# Mutations in a nanobody against a Carboxylicivirga response regulator

Target, a response regulator from Carboxylicivirga (possibly a single domain of it): MKKQQRLKYYLVDDSSEFIEAIKLYIEYELKGTIIGSSSDGKLAISDNRIFDADVIIMDIVMKYLDGFSTSTILTETNPQLKIIAVTNSQEYITKRQLLSSGFSGCICKNCAFEELPLAISRVFEGKYHFSSDLLIDN

Starting nanobody binder, numbered sequentially along the chain: QVQLVESGGGLVRTGGSLRLSCAASGSTFRIVFMKWYRQAPGLQREWIATIFHDGRTEYASSVEGRFTGSRENEETVYLYLNNLEPEDTAVYYCEVLVLKGFRYYWGQGTQVTVSS

Computed backbone of the complex, before any changes:
């Protein structure tokens, strides 16, 4: 049973400009709440607020601890977390890497503000959402 | 689809003031921030100010206290240049980050010349 509530988002990305953009998008267009953000995976893992998120939006390429490692750590102990990767459209990422790291989806950063609503909807239906423009299928 | 127009530049004496404006136009956009940069002859482009959608501002240390940015509305920002010195002579550029598509746009710039 799904009740209309504001979804809680946690953001992990080392680009402050992308964080500002997606924060505006989430709050203004999606009517969501940002409960926290981190500039890298090590900070994200150390922030207890991330475990209260309905959706985590996470960059893959980050210093110190990348998105694959970060998502793996988070979902090993909290498999209910819904983590959607964001990445540059020119990066090639395999579906296997995403699935084995616990991601529920992957979209490109320049498509995020059009694709994210669909990605979230599919993920809450128990499906995966992988943008076809980003992946090389094995 | 987004056009930026800077205006308000000109020739001013040392100690003078100017107000620059940057106006964005387009039919379907939201603006994350508008930034001011300047480029003096022979130098690389320098960031000087950011005005966010919510009116927050940030400044480079080189201009803090003398330059003030403000947002008139969603599409227009001002940069007030006070206590100008010859070293402030430059072309001043506006950059906008537009939410849709995560795209950056630049204006053509407006010349500020400070005479001694």
């Amino acid at each position: 049973m799904k009740k209309q509530q504001r979804l809680k988002y946690y953001l992990v990305d080392d680009s402050s400009e992308f964080i500002e953009a997606i924060k505006l998008y989430i709050e203004y267009e999606l009517k969501g709440t940002i409960i926290g953000s981190s500039s890298d995976g090590k900070l994200a893992i150390s922030d207890n607020r991330i475990f209260d998120a309905d959706v985590i939006i996470m960059d893959i390429v980050m210093k110190y601890l990348d998105g694959f490692s970060t998502s793996t750590i988070l979902t090993e102990t909290n498999p209910q977390l819904k983590i959607i990767a964001v990445t540059n459209s020119q990066e090639y990422i395999t579906k296997r890497q995403l699935l084995s790291s616990g991601f529920s989806g992957c979209i490109c950063k320049n498509c995020a503000f059009e694709e994210l609503p669909l990605a979230i909807s599919r993920v809450f239906e128990g499906k995966y959402h992988f943008s076809s423009d980003l992946l090389i299928d094995n | 689809q987004v056009q930026l127009v800077e205006s308000g530049g000109g020739l001013v004496r040392t100690g003078g003031s100017l107000r620059l404006s940057c106006a964005a136009s387009g039919s379907t956009f939201r603006i994350v921030f508008m930034k001011w940069y300047r480029q003096a002859p022979g130098l690389q482009r320098e960031w000087i100010a950011t005005i966010f959608h919510d009116g927050r501002t940030e400044y480079a240390s080189s201009v803090e206290g003398r330059f003030t940015g403000s947002r008139e509305n969603e599409e227009t920002v001002y940069l007030y240049l006070n206590n100008l010195e010859p070293e402030d002579t430059a072309v001043y550029y506006c950059e906008v980050l537009v939410l849709k598509g995560f795209r950056y746009y630049w204006g053509q710039g407006t010349q500020v010349t400070v005479s001694s």

All structures and outcomes below were computed from a model and, though plausible, were not verified by measurement.

## 1. R30H+F33S+F102Y+Y104R

In the starting binder, R30 lay against target Y28 and formed a salt bridge with E29. Binder F33 and Y104 both touched target E17, the latter with a hydrogen bond, while binder F102 contacted target E17, F18, A21 and F113. When R30H+F33S+F102Y+Y104R was introduced, binding was predicted to improve, and all four mutations were kept.

Binder S33 now hydrogen-bonded to target E17, and R104 formed a salt bridge with it. H30 retained only target Y28, and Y102 retained target F18, A21 and F113. Elsewhere, binder F52 and H53 gained contacts, while L99 lost target L24. Polar partners plausibly suited the E17 carboxylate better than aromatic rings, but no single mutation could be credited.

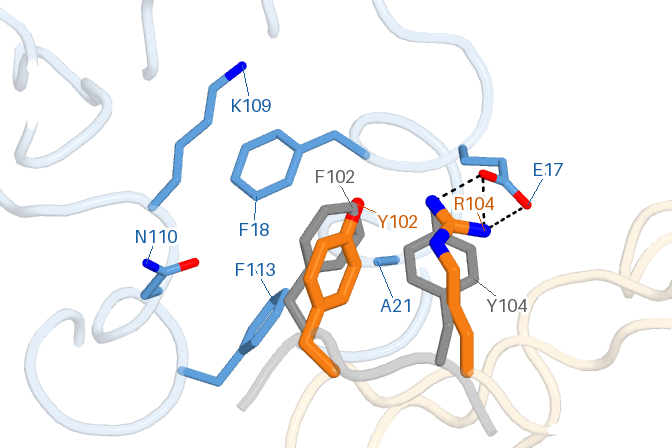
F102Y and Y104R, with old side chains in gray, new ones in orange and target E17, F18, A21, K109, N110 and F113 in blue. In every panel, a dashed line is a polar contact in that particular model; the discussion ignores those that don't recur across predictions.

## 2. K35N

Binder K35, in CDR1, formed a salt bridge with target E17. K35N was flagged for a predicted gain in affinity and was carried forward.

N35 hydrogen-bonded to the same glutamate. With binder R104 already supplying a positive charge, a compact neutral donor may have fitted better than a second cation.

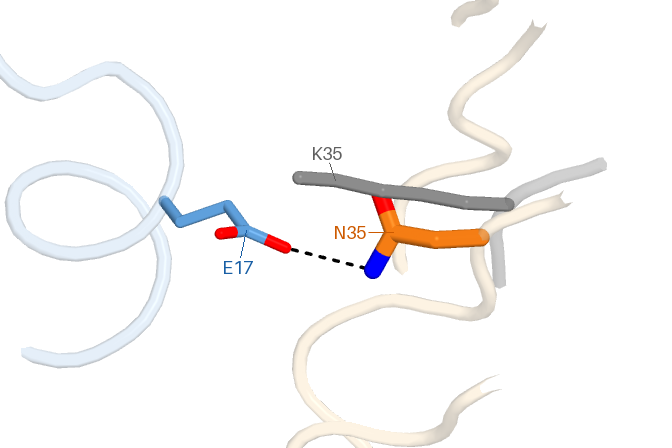
K35N beside target E17.

## 3. R56K

Binder R56, in CDR2, formed a salt bridge with target E20. With R56K, the binder was expected to bind much as before, and the best design so far was unchanged.

K56 made no stable contact, and binder H53 also lost touch with target E20. The salt bridge therefore seemed to contribute little.

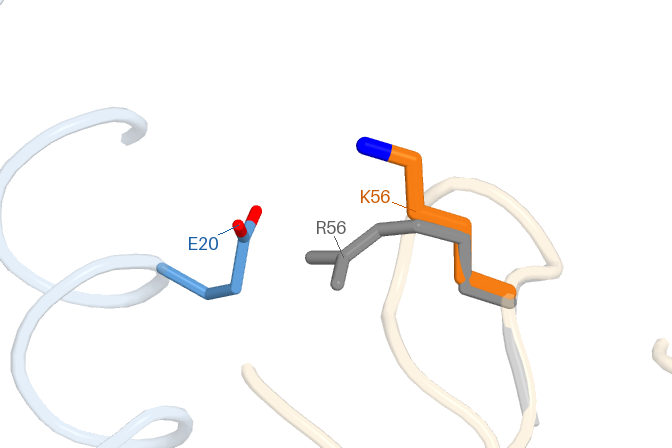
R56K beside target E20.

## 4. H30I

Binder H30, in CDR1, rested against target Y28. H30I pushed predicted binding upward, and this mutant became the best design so far.

I30 touched the same tyrosine. A nonpolar side chain probably suited the aromatic ring better than histidine, which is costlier to strip of water.

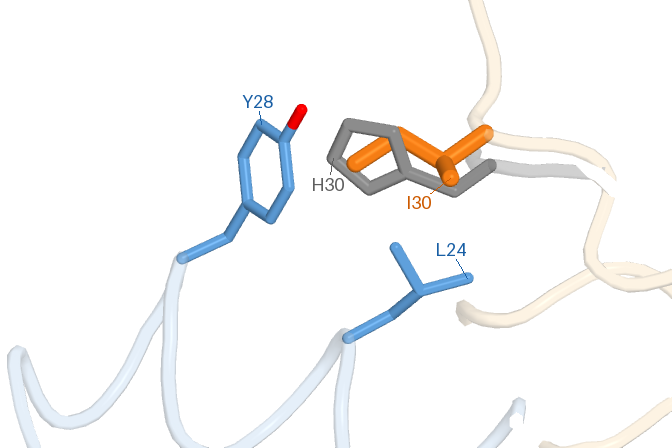
H30I with target L24 and Y28.

## 5. G101R

Binder G101, in CDR3, only grazed target C111 and A112. When G101R was introduced, binding was predicted to weaken, so glycine stayed.

R101 brushed target N110 and E114 without forming a salt bridge. The arginine may have restricted a loop that relied on glycine's flexibility while offering little in return.

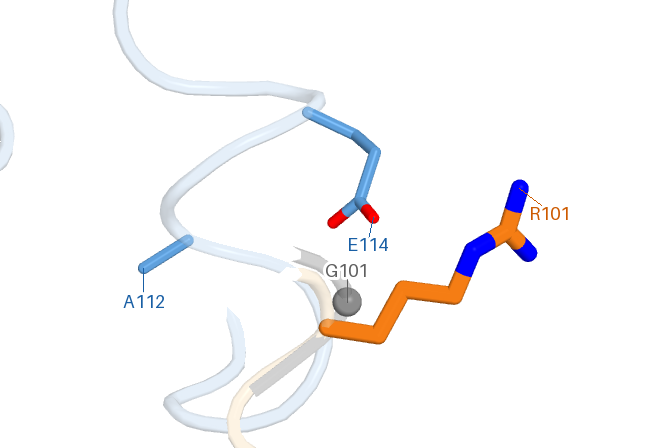
G101R with target A112 and E114.

## 6. H53W

Binder H53, in CDR2, lay against target E20 and L24. The prediction for H53W pointed to a loss of affinity, and the mutation was dropped.

W53 kept target L24 but not E20, and binder L99 was out of contact with L24. The larger ring may have fitted poorly against this helix.

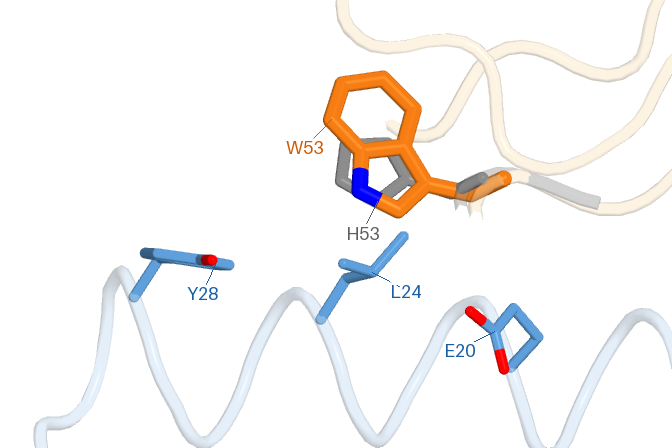
H53W with target E20, L24 and Y28.

## 7. I30N+S33Y+H53R+Y102M

Binder I30 touched target Y28, S33 hydrogen-bonded to target E17, and H53 met target E20 and L24. Binder Y102 sat among target F18, A21, N110, C111 and F113, with a hydrogen bond to N110. With I30N+S33Y+H53R+Y102M, the binder was expected to bind far less avidly, and the mutant was discarded.

It could not be placed reliably on the target, so its contacts were unknown. Changing interface residues in all three CDRs probably removed too much at once, though no one mutation could be blamed.

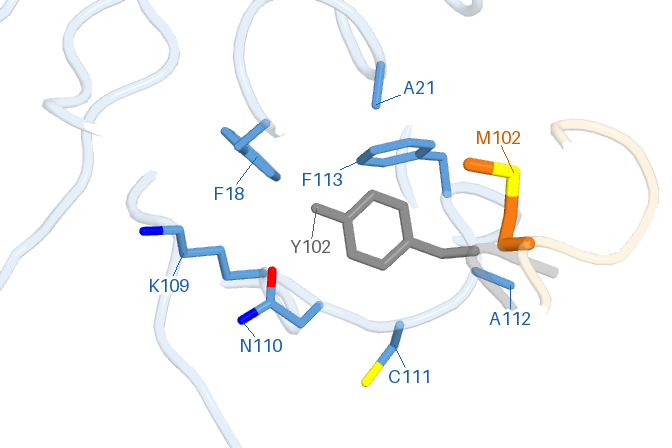
Y102M, with the mutant laid onto the earlier design's pose, among target F18, A21, K109, N110, C111, A112 and F113.

## 8. T50I+G101R

Binder T50, in CDR2, had no consistent target contact, and G101 lightly touched target C111 and A112. T50I+G101R pushed modelled binding downward, and the pair was not kept.

I50 reached target E17, R101 again skimmed target N110 and E114, and binder E58 lost its hydrogen bond to target S16. Since G101R had been unfavorable alone, it could have accounted for the decline.

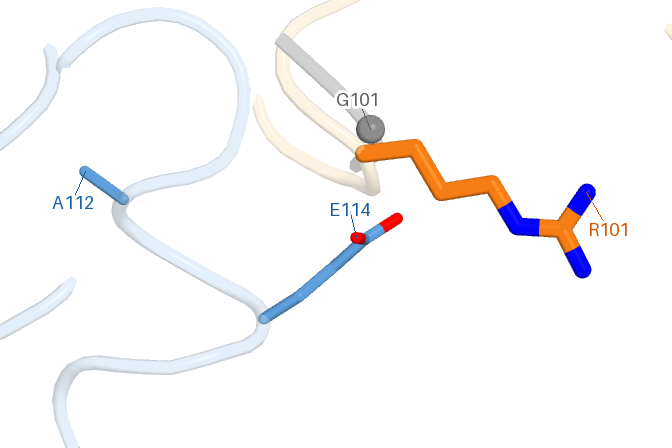
G101R in the double mutant, with target A112 and E114.

## 9. T50I+H53W

Binder T50 lacked a steady partner, whereas nearby H53 contacted target E20 and L24. When T50I+H53W was introduced, predicted binding weakened, leaving the best design so far in place.

I50 touched target E17, W53 held only target L24, and the bond from binder E58 to target S16 was again lost. H53W had also been unfavorable alone, so the effect of T50I remained unclear.

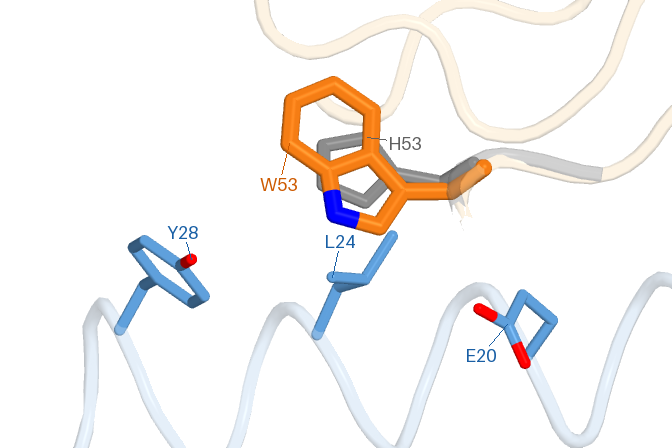
H53W in the double mutant, with target E20, L24 and Y28.

## 10. Y102E

Binder Y102, in CDR3, spanned the target's helical F18 and A21 and its loop residues N110, C111 and F113, hydrogen-bonding to N110. Y102E was flagged for a large predicted loss of affinity and was rejected.

E102 retained only target F113. A charged carboxylate probably suited this largely nonpolar patch poorly, and it could not replace the ring's broad surface.

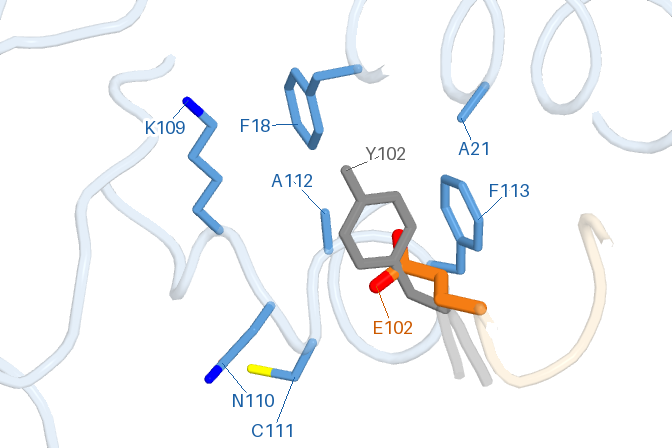
Y102E among target F18, A21, K109, N110, C111, A112 and F113.

## 11. F52L+L97T+G101Y+Y102S

Binder F52 covered target S16, E17 and E20, and L97 touched target E17. Binder G101 grazed target C111 and A112, while Y102 bridged the target's helix and loop. With F52L+L97T+G101Y+Y102S, far weaker binding was expected, and none of the mutations was retained.

No dependable binding arrangement emerged. Losing the aromatic rings at binder positions 52 and 102 was a plausible cause, but the four effects could not be separated.

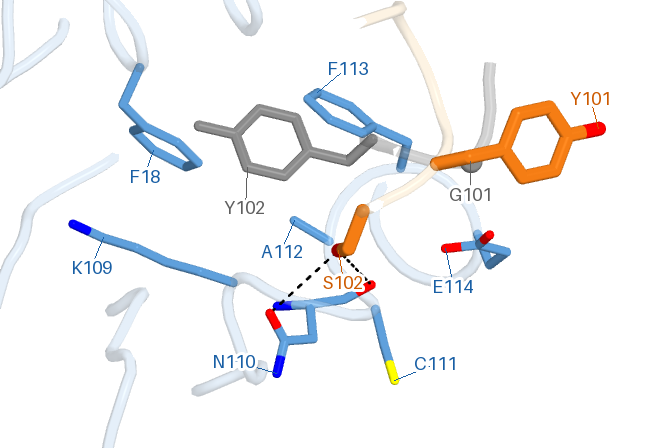
Y102S and G101Y with target F18, K109, N110, C111, A112, F113 and E114.

## 12. F52H

Binder F52, in CDR2, lay across target S16, E17 and E20. F52H drove predicted binding sharply downward, so phenylalanine stayed.

The mutant's position on the target was uncertain, leaving no contacts to explain the result. So large an effect from one mutation suggested that a smaller, more polar ring could not substitute for phenylalanine.

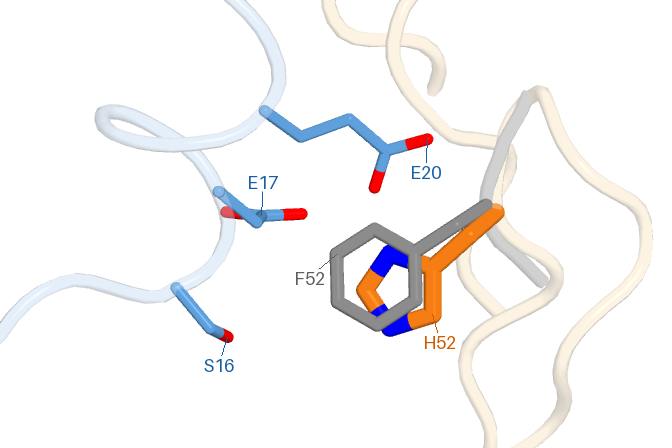
F52H with target S16, E17 and E20.

## 13. F29S+T50I

Neither binder F29, in CDR1, nor T50 contacted the target consistently. When F29S+T50I was introduced, binding was predicted to improve, and this mutant became the best design so far.

I50 rested against target E17, binder V32 gained contact with target L24, and S29 had no stable partner. Isoleucine may have filled space beside E17, or serine may have let CDR1 settle differently. Neither mutation was tested alone.

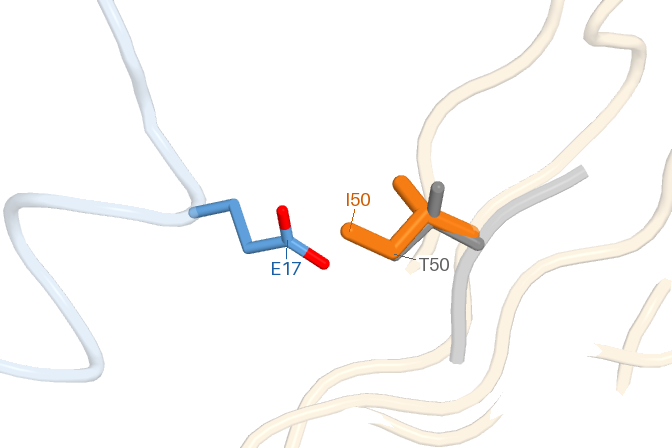
T50I beside target E17.

## 14. I50Y

Binder I50 lay against target E17. The prediction for I50Y signalled a loss of affinity, and isoleucine was retained.

Y50 still touched E17, but binder S33 no longer packed against it. Binder Y102 picked up target F18 while losing its contact and hydrogen bond with N110. The bulkier ring probably displaced other parts of the interface.

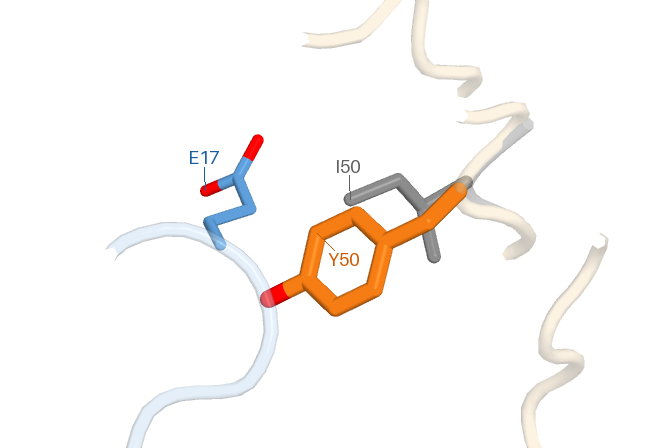
I50Y beside target E17.

## 15. D54M

Binder D54, in CDR2, sat close to target E20, another negative charge. D54M pushed computed binding downward and was not adopted.

M54 made only glancing contact with E20. Binder R56 lost its salt bridge to that residue, and binder E58 and Y102 lost their hydrogen bonds to target S16 and N110, respectively. Aspartate may have organized CDR2 despite the repulsion. The salt bridge alone was an unlikely explanation, since R56K had removed it at no evident cost.

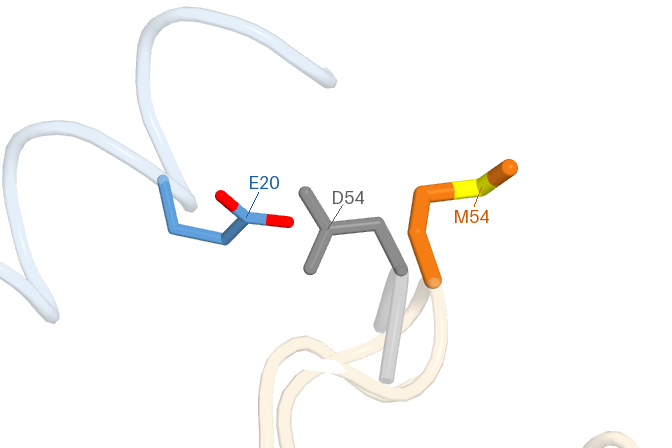
D54M beside target E20.

## The final design and what the target favored

The best design overall was mutant 13, which carried F29S+R30I+F33S+K35N+T50I+F102Y+Y104R relative to the start. It was predicted to bind far better than the starting nanobody, with a confidently modelled interface.

Final sequence: QVQLVESGGGLVRTGGSLRLSCAASGSTSIIVSMNWYRQAPGLQREWIAIIFHDGRTEYASSVEGRFTGSRENEETVYLYLNNLEPEDTAVYYCEVLVLKGYRRYWGQGTQVTVSS

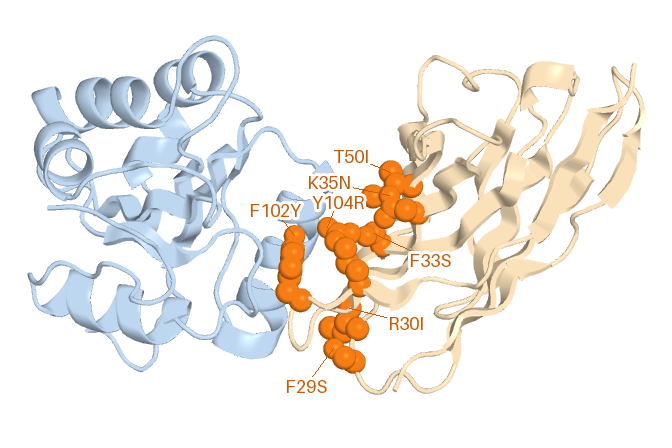
The whole final complex, with the target in pale blue, the binder in pale orange and side chains that differ from the start as orange spheres.

The predictions favored aromatic side chains at two binder positions: F52 across the target helix at S16, E17 and E20, and Y102 between target A21 and the loop bearing N110, C111 and F113. Around target E17, they favored small hydrogen-bond donors (binder S33 and N35) and one cation (R104), flanked by aliphatic I50 and L97, although S33, I50 and R104 were adopted only alongside other mutations. Nonpolar contacts completed the interface, with binder I30 on target Y28 and binder V32 and L99 around target A21 and L24.

The predictions argued against histidine at binder position 52, glutamate at 102, and bulky replacements for I50, H53 or G101. They also favored keeping binder D54 over methionine, even though it faced a like charge on the target.